# Tuning a minibinder against the YpoC family protein from Neobacillus

The target is a YpoC family protein from Neobacillus, and the sequence here may be one domain of it.

Target sequence: MNNRGEAVAAILAEWEGIQKQLAPLFRARDSKNTKKWMERGINLYLQFLYLTNHETYPPINRKRYDQFLFKPVNLEERIEFIKSRPEFYPSYRQLTELMNEQEKQFAKSNIKKKSSRQ

Starting binder: MSEELSEEELAEKAEKLMEEFSEDEVIEALSEIFAAAYPPYKGINWKKPGPSADQLADLYIKLVGRRQMGLIAFKDQLEYVREFGPSEESEEEE

The predicted pose of the binder on its target:
Amino acid sequence: MNNRGEAVAAILAEWEGIQKQLAPLFRARDSKNTKKWMERGINLYLQFLYLTNHETYPPINRKRYDQFLFKPVNLEERIEFIKSRPEFYPSYRQLTELMNEQEKQFAKSNIKKKSSRQ
Amino acid sequence: MSEELSEEELAEKAEKLMEEFSEDEVIEALSEIFAAAYPPYKGINWKKPGPSADQLADLYIKLVGRRQMGLIAFKDQLEYVREFGPSEESEEEE
Repeated sequence: MNNRGEAVAAILAEWEGIQKQLAPLFRARDSKNTKKWMERGINLYLQFLYLTNHETYPPINRKRYDQFLFKPVNLEERIEFIKSRPEFYPSYRQLTELMNEQEKQFAKSNIKKKSSRQ
Repeated sequence: MSEELSEEELAEKAEKLMEEFSEDEVIEALSEIFAAAYPPYKGINWKKPGPSADQLADLYIKLVGRRQMGLIAFKDQLEYVREFGPSEESEEEE
């Protein structure tokens, strides 16, 4: 019920913590630790994607990105870009954009679900 | 409305980005992109007359097959170099 809202708040709080860890790592060009935190961020984004679409994460059966209704445009290309070079600063910028866009998608999924039956 | 960019428009935007940053920032951003993303390119001699910044930007966009993503990545990397400085500033000293 409202547990999804609490789960999203926890996801966004964790993402903020990851961003705070990443800033000094990018400044120091610490590729090893940057990759570690970026991989956690990617996993967190996937949790958000699945949660938004009412799917269990980690999934028993992996979904293709085109099977998600509430997702950013060009998600597959953008995720592959990020995953191919997680220590890359542009990957971090892309991941940040995906997190922001997913928050908007989550809001859309809630409005559509609640507003139609009155 | 159409918001898709042609390859010519992407190239023009890349050239404009290079004008907004110093030659040193452009070369450092490109060298970091190639060194981090493509280990075989790590051996390119950046200190000698090698490819120009223009040639490297065009190569990056074409080789990674990213078109708009390549331009976005180039812009992000330029801003990164400007904000946080070059990756290894001491290796150039005698």

Structures and outcomes alike are computed: each change in binding below is a prediction, not a measurement.

## 1. Isoleucine 33 to threonine

This edit swaps a greasy side chain on the binder's helix 2 for a smaller, partly polar one. In silico the design performs level with the incumbent, so isoleucine stays. Ile33 rests against the target's Phe88. Thr33 gives up that contact, while its backbone hydrogen-bonds to the target's Arg85. One plausible reading is that the loss and the gain roughly cancel.

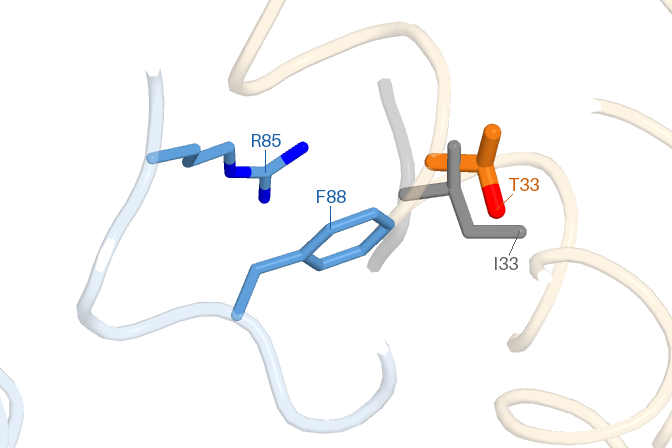
Close-up of isoleucine 33 to threonine, with the old side chain in gray, the new one in orange and the target's Arg85 and Phe88 in blue. Here and below, any dashes link polar atoms that lie close in one sampled model; only those that persist from model to model count as bonds in the text.

## 2. Alanine 37 to threonine

One turn further along helix 2, a small alanine becomes a slightly larger, polar threonine. The design neither outperforms nor underperforms the incumbent in silico, and alanine is kept. Ala37 sits against the target's Arg85, and Thr37 keeps only a faint touch on it. The extra hydroxyl finds no listed partner, which may be why it brings no predicted benefit.

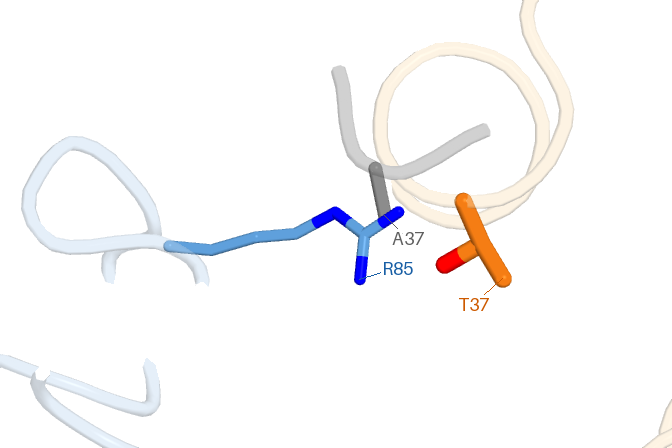
Close-up of alanine 37 to threonine, with the target's Arg85 drawn.

## 3. Tyrosine 60 to valine

Here a large aromatic on the binder's helix 3 gives way to a small, branched, greasy residue. The design outperforms the incumbent in silico, so valine 60 is carried forward. Neither Tyr60 nor Val60 has a steady contact with the target, so the interface doesn't explain the gain. An effect within the binder itself is possible, but the contacts can't show one.

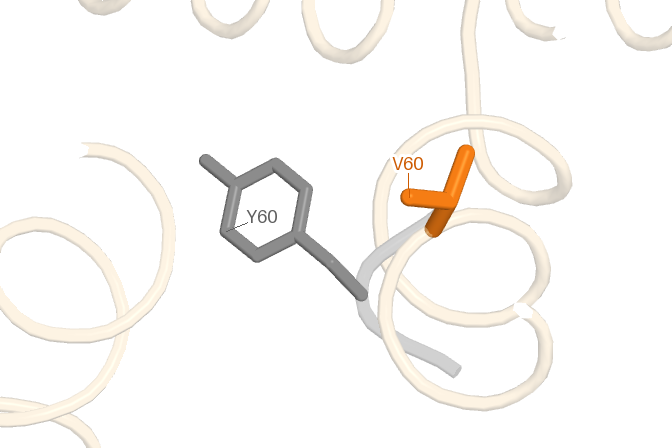
Close-up of tyrosine 60 to valine, with the old binder laid onto the new pose and no target residue close enough to be drawn.

## 4. Alanine 73 to glycine

This edit removes the single methyl group of a residue on helix 4. The result is a tie with the incumbent in silico, and alanine 73 remains. Ala73 nestles against the target's Phe81 and Pro90, whereas Gly73 only grazes them. The binder's Tyr80 also loses a hydrogen bond to the target's Arg29. Less nonpolar contact would be expected to cost something, yet the prediction shows no clear penalty, and the contacts don't say why.

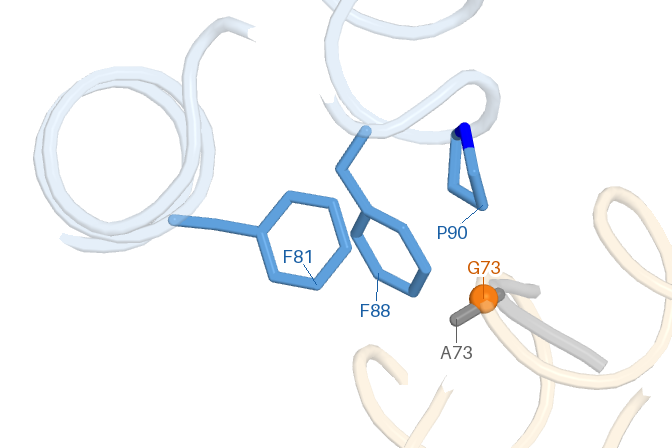
Close-up of alanine 73 to glycine, with the target's Phe81, Phe88 and Pro90 drawn.

## 5. Methionine 69 to leucine

Also on helix 4, one flexible greasy side chain is exchanged for a more compact one. The design outperforms the incumbent in silico, and leucine 69 joins valine 60 in the new incumbent. Met69 lies against the target's Glu77, Phe81 and Gln94. Leu69 keeps all three and adds Arg78. The likely reason is that leucine stays nonpolar, as a neighbor of Phe81 should, while reaching slightly more of the surface.

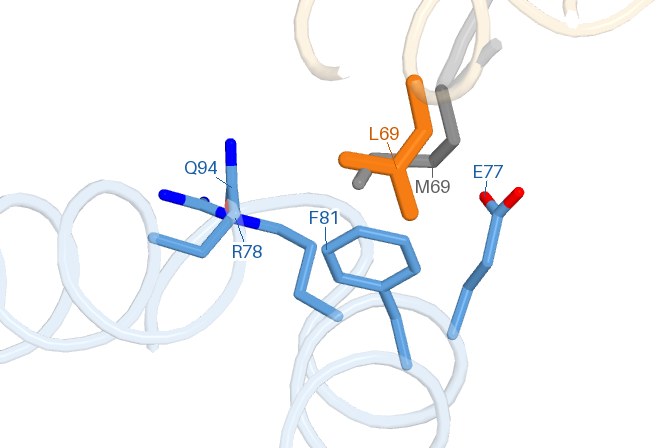
Close-up of methionine 69 to leucine, with the target's Glu77, Arg78, Phe81 and Gln94 drawn.

## 6. Alanine 37 to asparagine

Back on helix 2, alanine 37 is now replaced by a polar amide. This design underperforms the incumbent in silico, so alanine stays. Ala37 makes only light contact with the target's Arg85, and Asn37 actually settles more firmly against it. Meanwhile, the binder's Leu69 loses its contact with the target's Gln94. Perhaps the local gain doesn't repay that loss, since asparagine forms no listed hydrogen bond with the arginine.

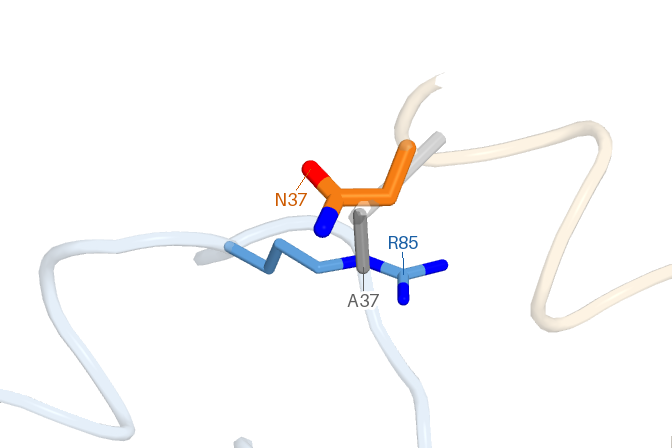
Close-up of alanine 37 to asparagine, with the target's Arg85 drawn.

## 7. Glutamate 32 to isoleucine

This edit replaces a negative charge on helix 2 with a branched, greasy side chain. The design underperforms in silico, and glutamate 32 is retained. Glu32 forms a salt bridge with the target's Arg29, which Ile32 can only brush against. The binder's Glu28 picks up a salt bridge to the same arginine, but Ser87 loses its contact there. A nonpolar side chain can't pair with a positive charge, and the stand-in from Glu28 doesn't appear to make up the difference.

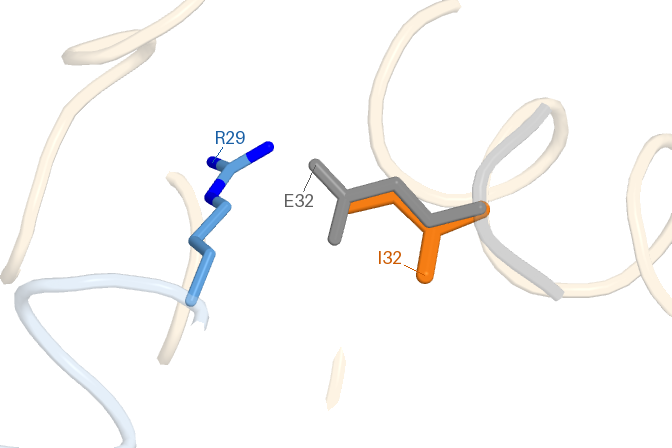
Close-up of glutamate 32 to isoleucine, with the target's Arg29 drawn.

## 8. Alanine 73 to tryptophan

The small residue on helix 4 now becomes the bulkiest of all. The design underperforms the incumbent by a wide margin in silico, and alanine 73 stays. Ala73 fits against the target's Phe81 and Pro90. With Trp73 the model no longer settles on a trustworthy binding arrangement, so its new contacts can't be read. The probable cause is size: a spot filled by one methyl group may have no room for a double ring.

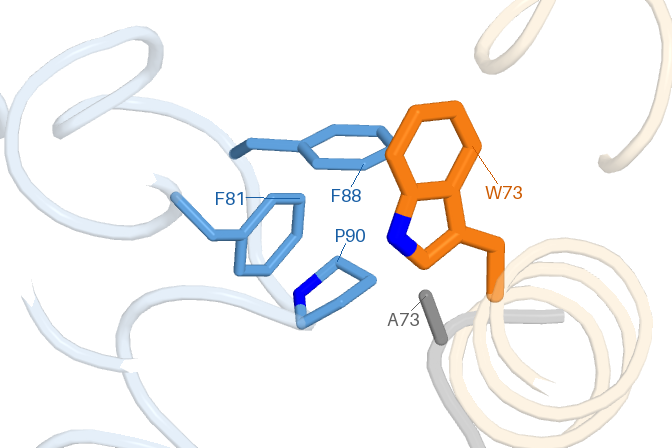
Close-up of alanine 73 to tryptophan, with the target's Phe81, Phe88 and Pro90 drawn.

## 9. Aspartate 76 to methionine

Another helix 4 edit trades a short, negatively charged side chain for a long, greasy one. It underperforms heavily in silico, so aspartate remains. Asp76 lies against the target's Pro90 and Arg93. The Met76 design has no reliable predicted pose, which leaves nothing to compare contact by contact. Methionine's added length and its lack of polarity beside an arginine may both contribute, and this edit can't separate them.

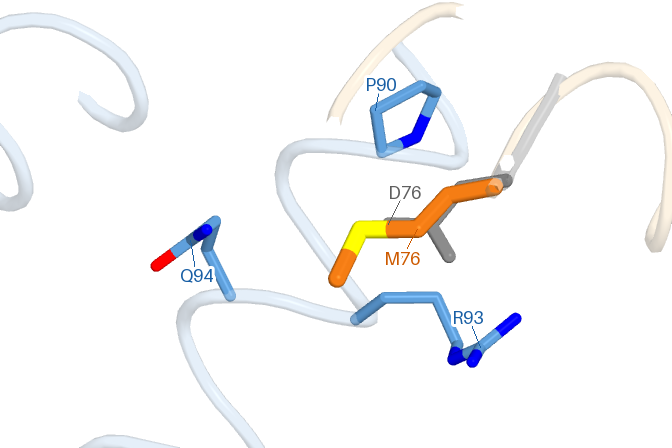
Close-up of aspartate 76 to methionine, with the target's Pro90, Arg93 and Gln94 drawn.

## 10. Leucine 69 to tyrosine

The leucine gained earlier on helix 4 is swapped for a larger aromatic with a hydroxyl. The design falls far behind the incumbent in silico, and leucine 69 holds its place. Leu69 touches the target's Glu77, Arg78, Phe81 and Gln94. Tyr69 keeps only Arg78 and adds a hydrogen bond to the target's Asn74. That one polar contact probably can't replace the lost nonpolar contact with Phe81.

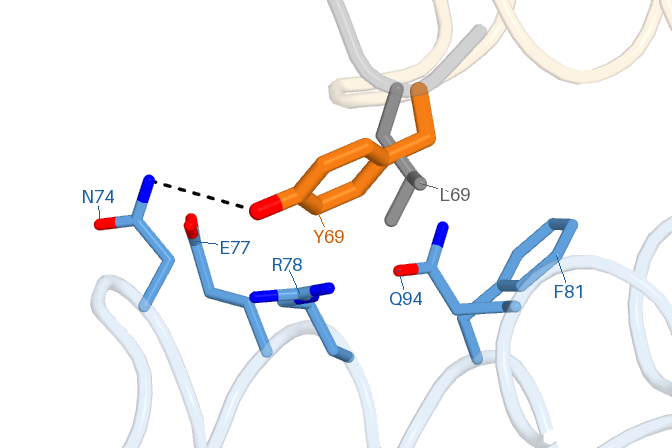
Close-up of leucine 69 to tyrosine, with the target's Asn74, Glu77, Arg78, Phe81 and Gln94 drawn.

## 11. Leucine 69 to asparagine

At the same position, leucine is replaced by a polar side chain of similar size. This too underperforms by a large margin in silico, and the incumbent is unchanged. Asn69 stays near the target's Glu77, Phe81 and Gln94 but touches them only weakly, and Arg78 drops out. With size nearly constant, polarity is the likelier problem: an amide is a poor match for the ring of Phe81.

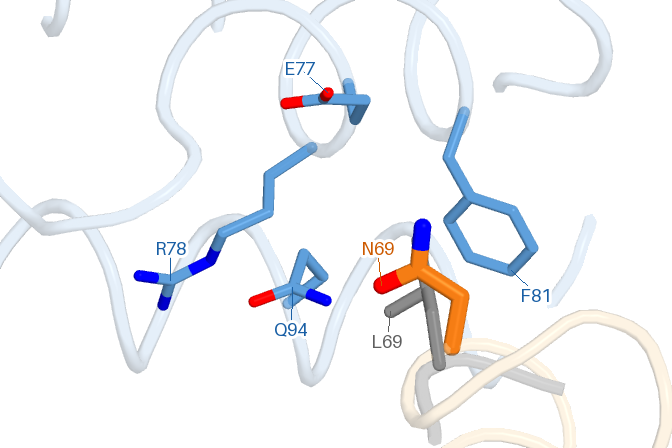
Close-up of leucine 69 to asparagine, with the target's Glu77, Arg78, Phe81 and Gln94 drawn.

## 12. Arginine 67 to leucine

This edit takes a positive charge out of the loop just before helix 4. In silico the design underperforms severely, so arginine 67 is kept. In the incumbent, Arg67 comes only lightly against the target's Glu77, and the Leu67 design yields no dependable pose. Opposite charges attract, so losing the arginine beside a glutamate is a reasonable suspect, though such a light contact doesn't fully account for so large a drop.

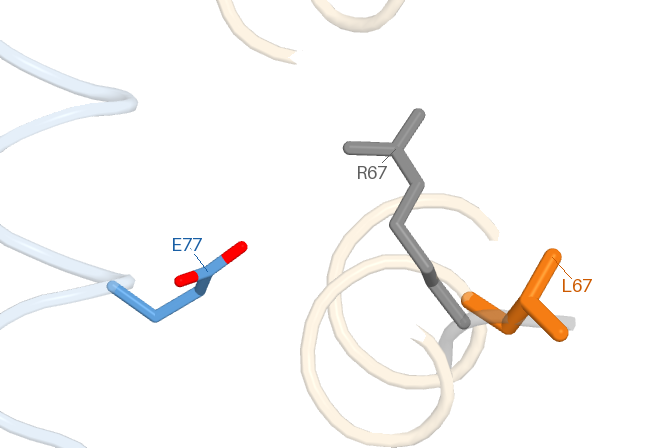
Close-up of arginine 67 to leucine, with the target's Glu77 drawn.

## 13. Glutamate 32 to leucine

Helix 2's glutamate is exchanged for a greasy side chain once more, this time leucine. The design underperforms the incumbent in silico, and glutamate stays. The salt bridge from Glu32 to the target's Arg29 disappears, while the backbone of Leu32 hydrogen-bonds to the target's Arg85. Elsewhere, Glu28 pairs with Arg29 and Phe84 gains contact with the target's Tyr89, but Ser87 lets go of Arg29. As with isoleucine, the missing charge at position 32 is the simplest explanation.

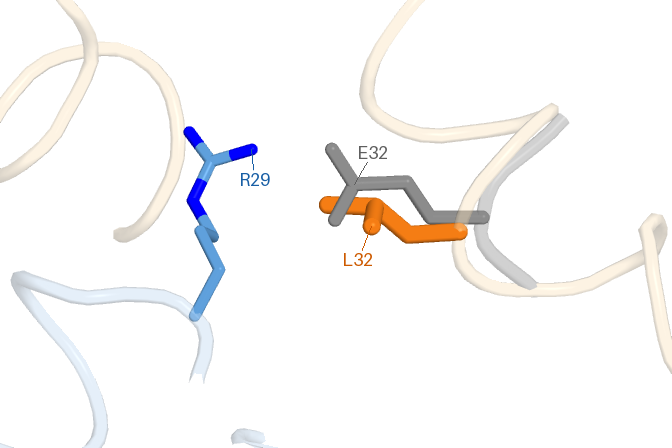
Close-up of glutamate 32 to leucine, with the target's Arg29 drawn.

## 14. Isoleucine 33 to threonine

The first edit returns, now on an incumbent that carries valine 60 and leucine 69. This time it outperforms the incumbent in silico, and threonine 33 is carried forward. Ile33 has only slight contact with the target's Arg85 and Phe88. Thr33 sits more fully against Phe88, and its backbone hydrogen-bonds to Arg85. In the first test the contact with Phe88 was lost, which may explain the different result, though two differing outcomes for one edit also call for caution.

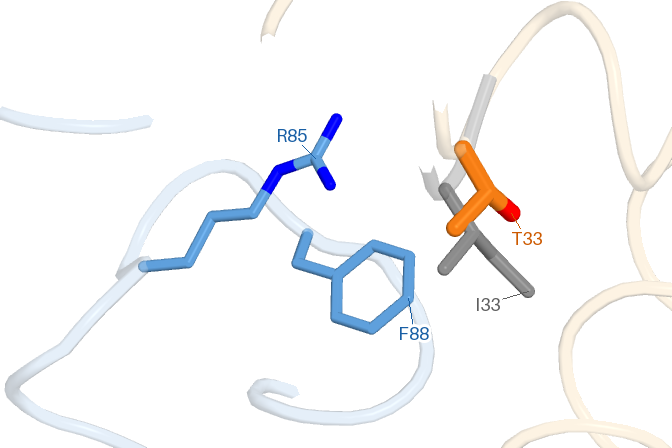
Close-up of isoleucine 33 to threonine in the later incumbent, with the target's Arg85 and Phe88 drawn.

## 15. Leucine 63 to asparagine

On helix 3, a greasy leucine becomes a polar asparagine. The design underperforms by a large margin in silico, and leucine 63 remains. Leu63 just reaches the target's Phe88, and Asn63 has no steady contact at all. Swapping a nonpolar side chain for an amide beside an aromatic ring is unfavorable, but so faint a contact seems too little to explain the whole drop.

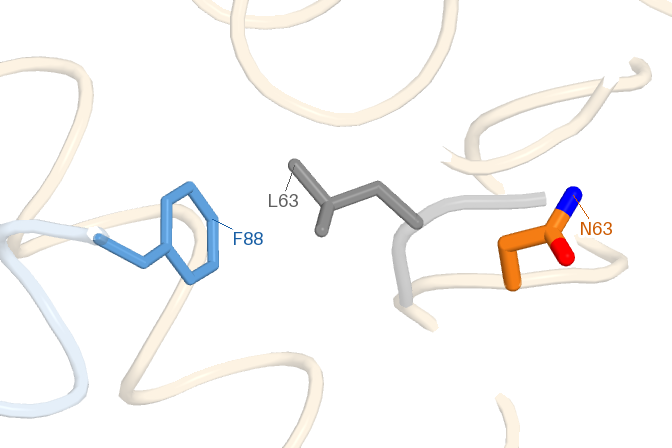
Close-up of leucine 63 to asparagine, with the target's Phe88 drawn.

## 16. Aspartate 76 to serine

Position 76 on helix 4 now trades its charge for a small hydroxyl. The design draws even with the incumbent in silico, so aspartate is kept. Ser76 touches the same two target residues as Asp76, Pro90 and Arg93. A small polar side chain seems to be enough here, with or without the charge.

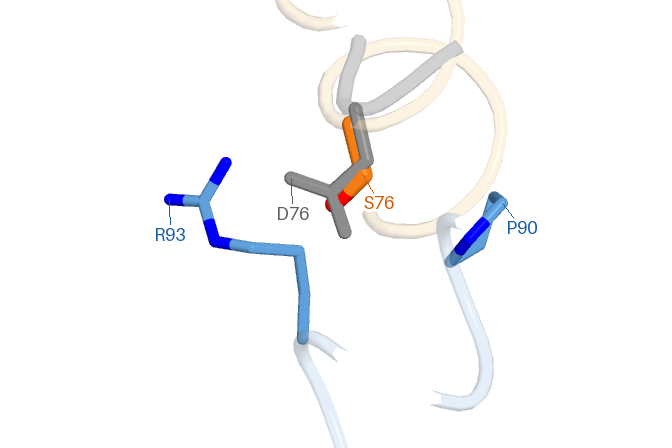
Close-up of aspartate 76 to serine, with the target's Pro90 and Arg93 drawn.

## 17. Proline 51 to leucine

This edit replaces a rigid proline in a binder loop with a flexible, greasy leucine. It underperforms greatly in silico, and proline 51 stays. Neither residue has a steady contact with the target, yet the interface changes elsewhere: Arg67 loses its salt bridge with the target's Glu77, and Leu69 loses its contacts with Glu77 and Phe81. Proline restricts the backbone, so its removal may disturb how the binder presents those residues.

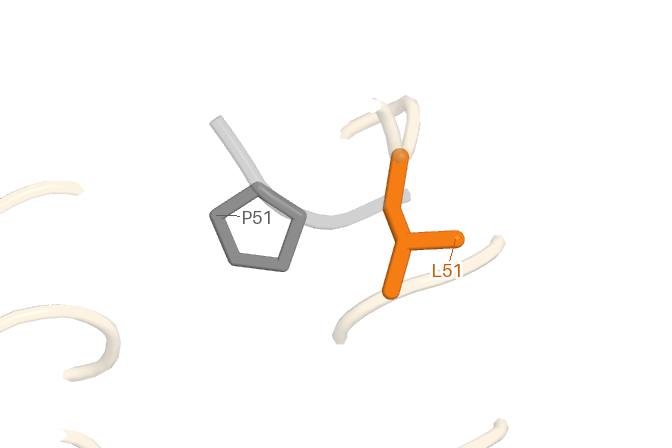
Close-up of proline 51 to leucine, with no target residue close enough to be drawn.

## The overall best

The best design carries threonine 33, valine 60 and leucine 69, and it outperforms the starting binder by a wide margin in silico.

Final binder: MSEELSEEELAEKAEKLMEEFSEDEVIEALSETFAAAYPPYKGINWKKPGPSADQLADLVIKLVGRRQLGLIAFKDQLEYVREFGPSEESEEEE

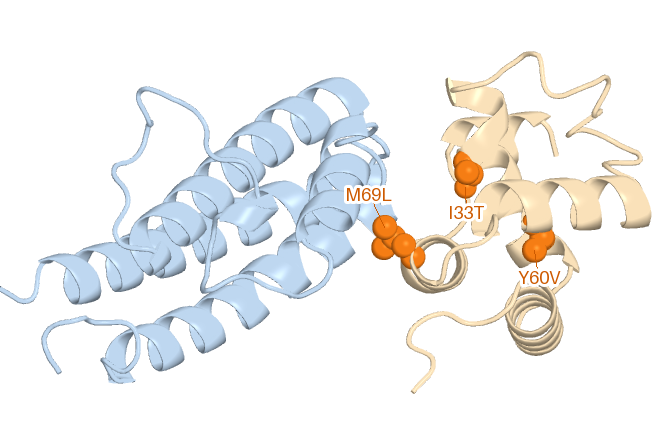
The whole final complex, with the target in pale blue, the binder in pale orange and the side chains that differ from the start as orange spheres.

## What this target wants from a binder

The predictions favor a helix 4 with a compact, greasy residue at position 69, set against the target's Phe81, Glu77, Arg78 and Gln94. Leucine does better than methionine there, while tyrosine and asparagine do much worse. Position 73 should stay small beside Phe81 and Pro90: alanine and glycine are level, and tryptophan is far too much. Position 76, next to Pro90 and Arg93, accepts aspartate or serine but not methionine.

On helix 2, keep a glutamate at 32 for the target's Arg29, since both greasy replacements fall short. Threonine at 33 is favored near Phe88 and Arg85, with some doubt because its first test showed no gain. At 37, alanine or threonine serves equally, and asparagine is best avoided.

Away from the main contacts, the predictions favor keeping arginine 67 near Glu77, leucine 63 near Phe88 and proline 51 in its loop. Valine at 60 helps for reasons the contacts don't reveal, a reminder that a residue can matter without touching the target.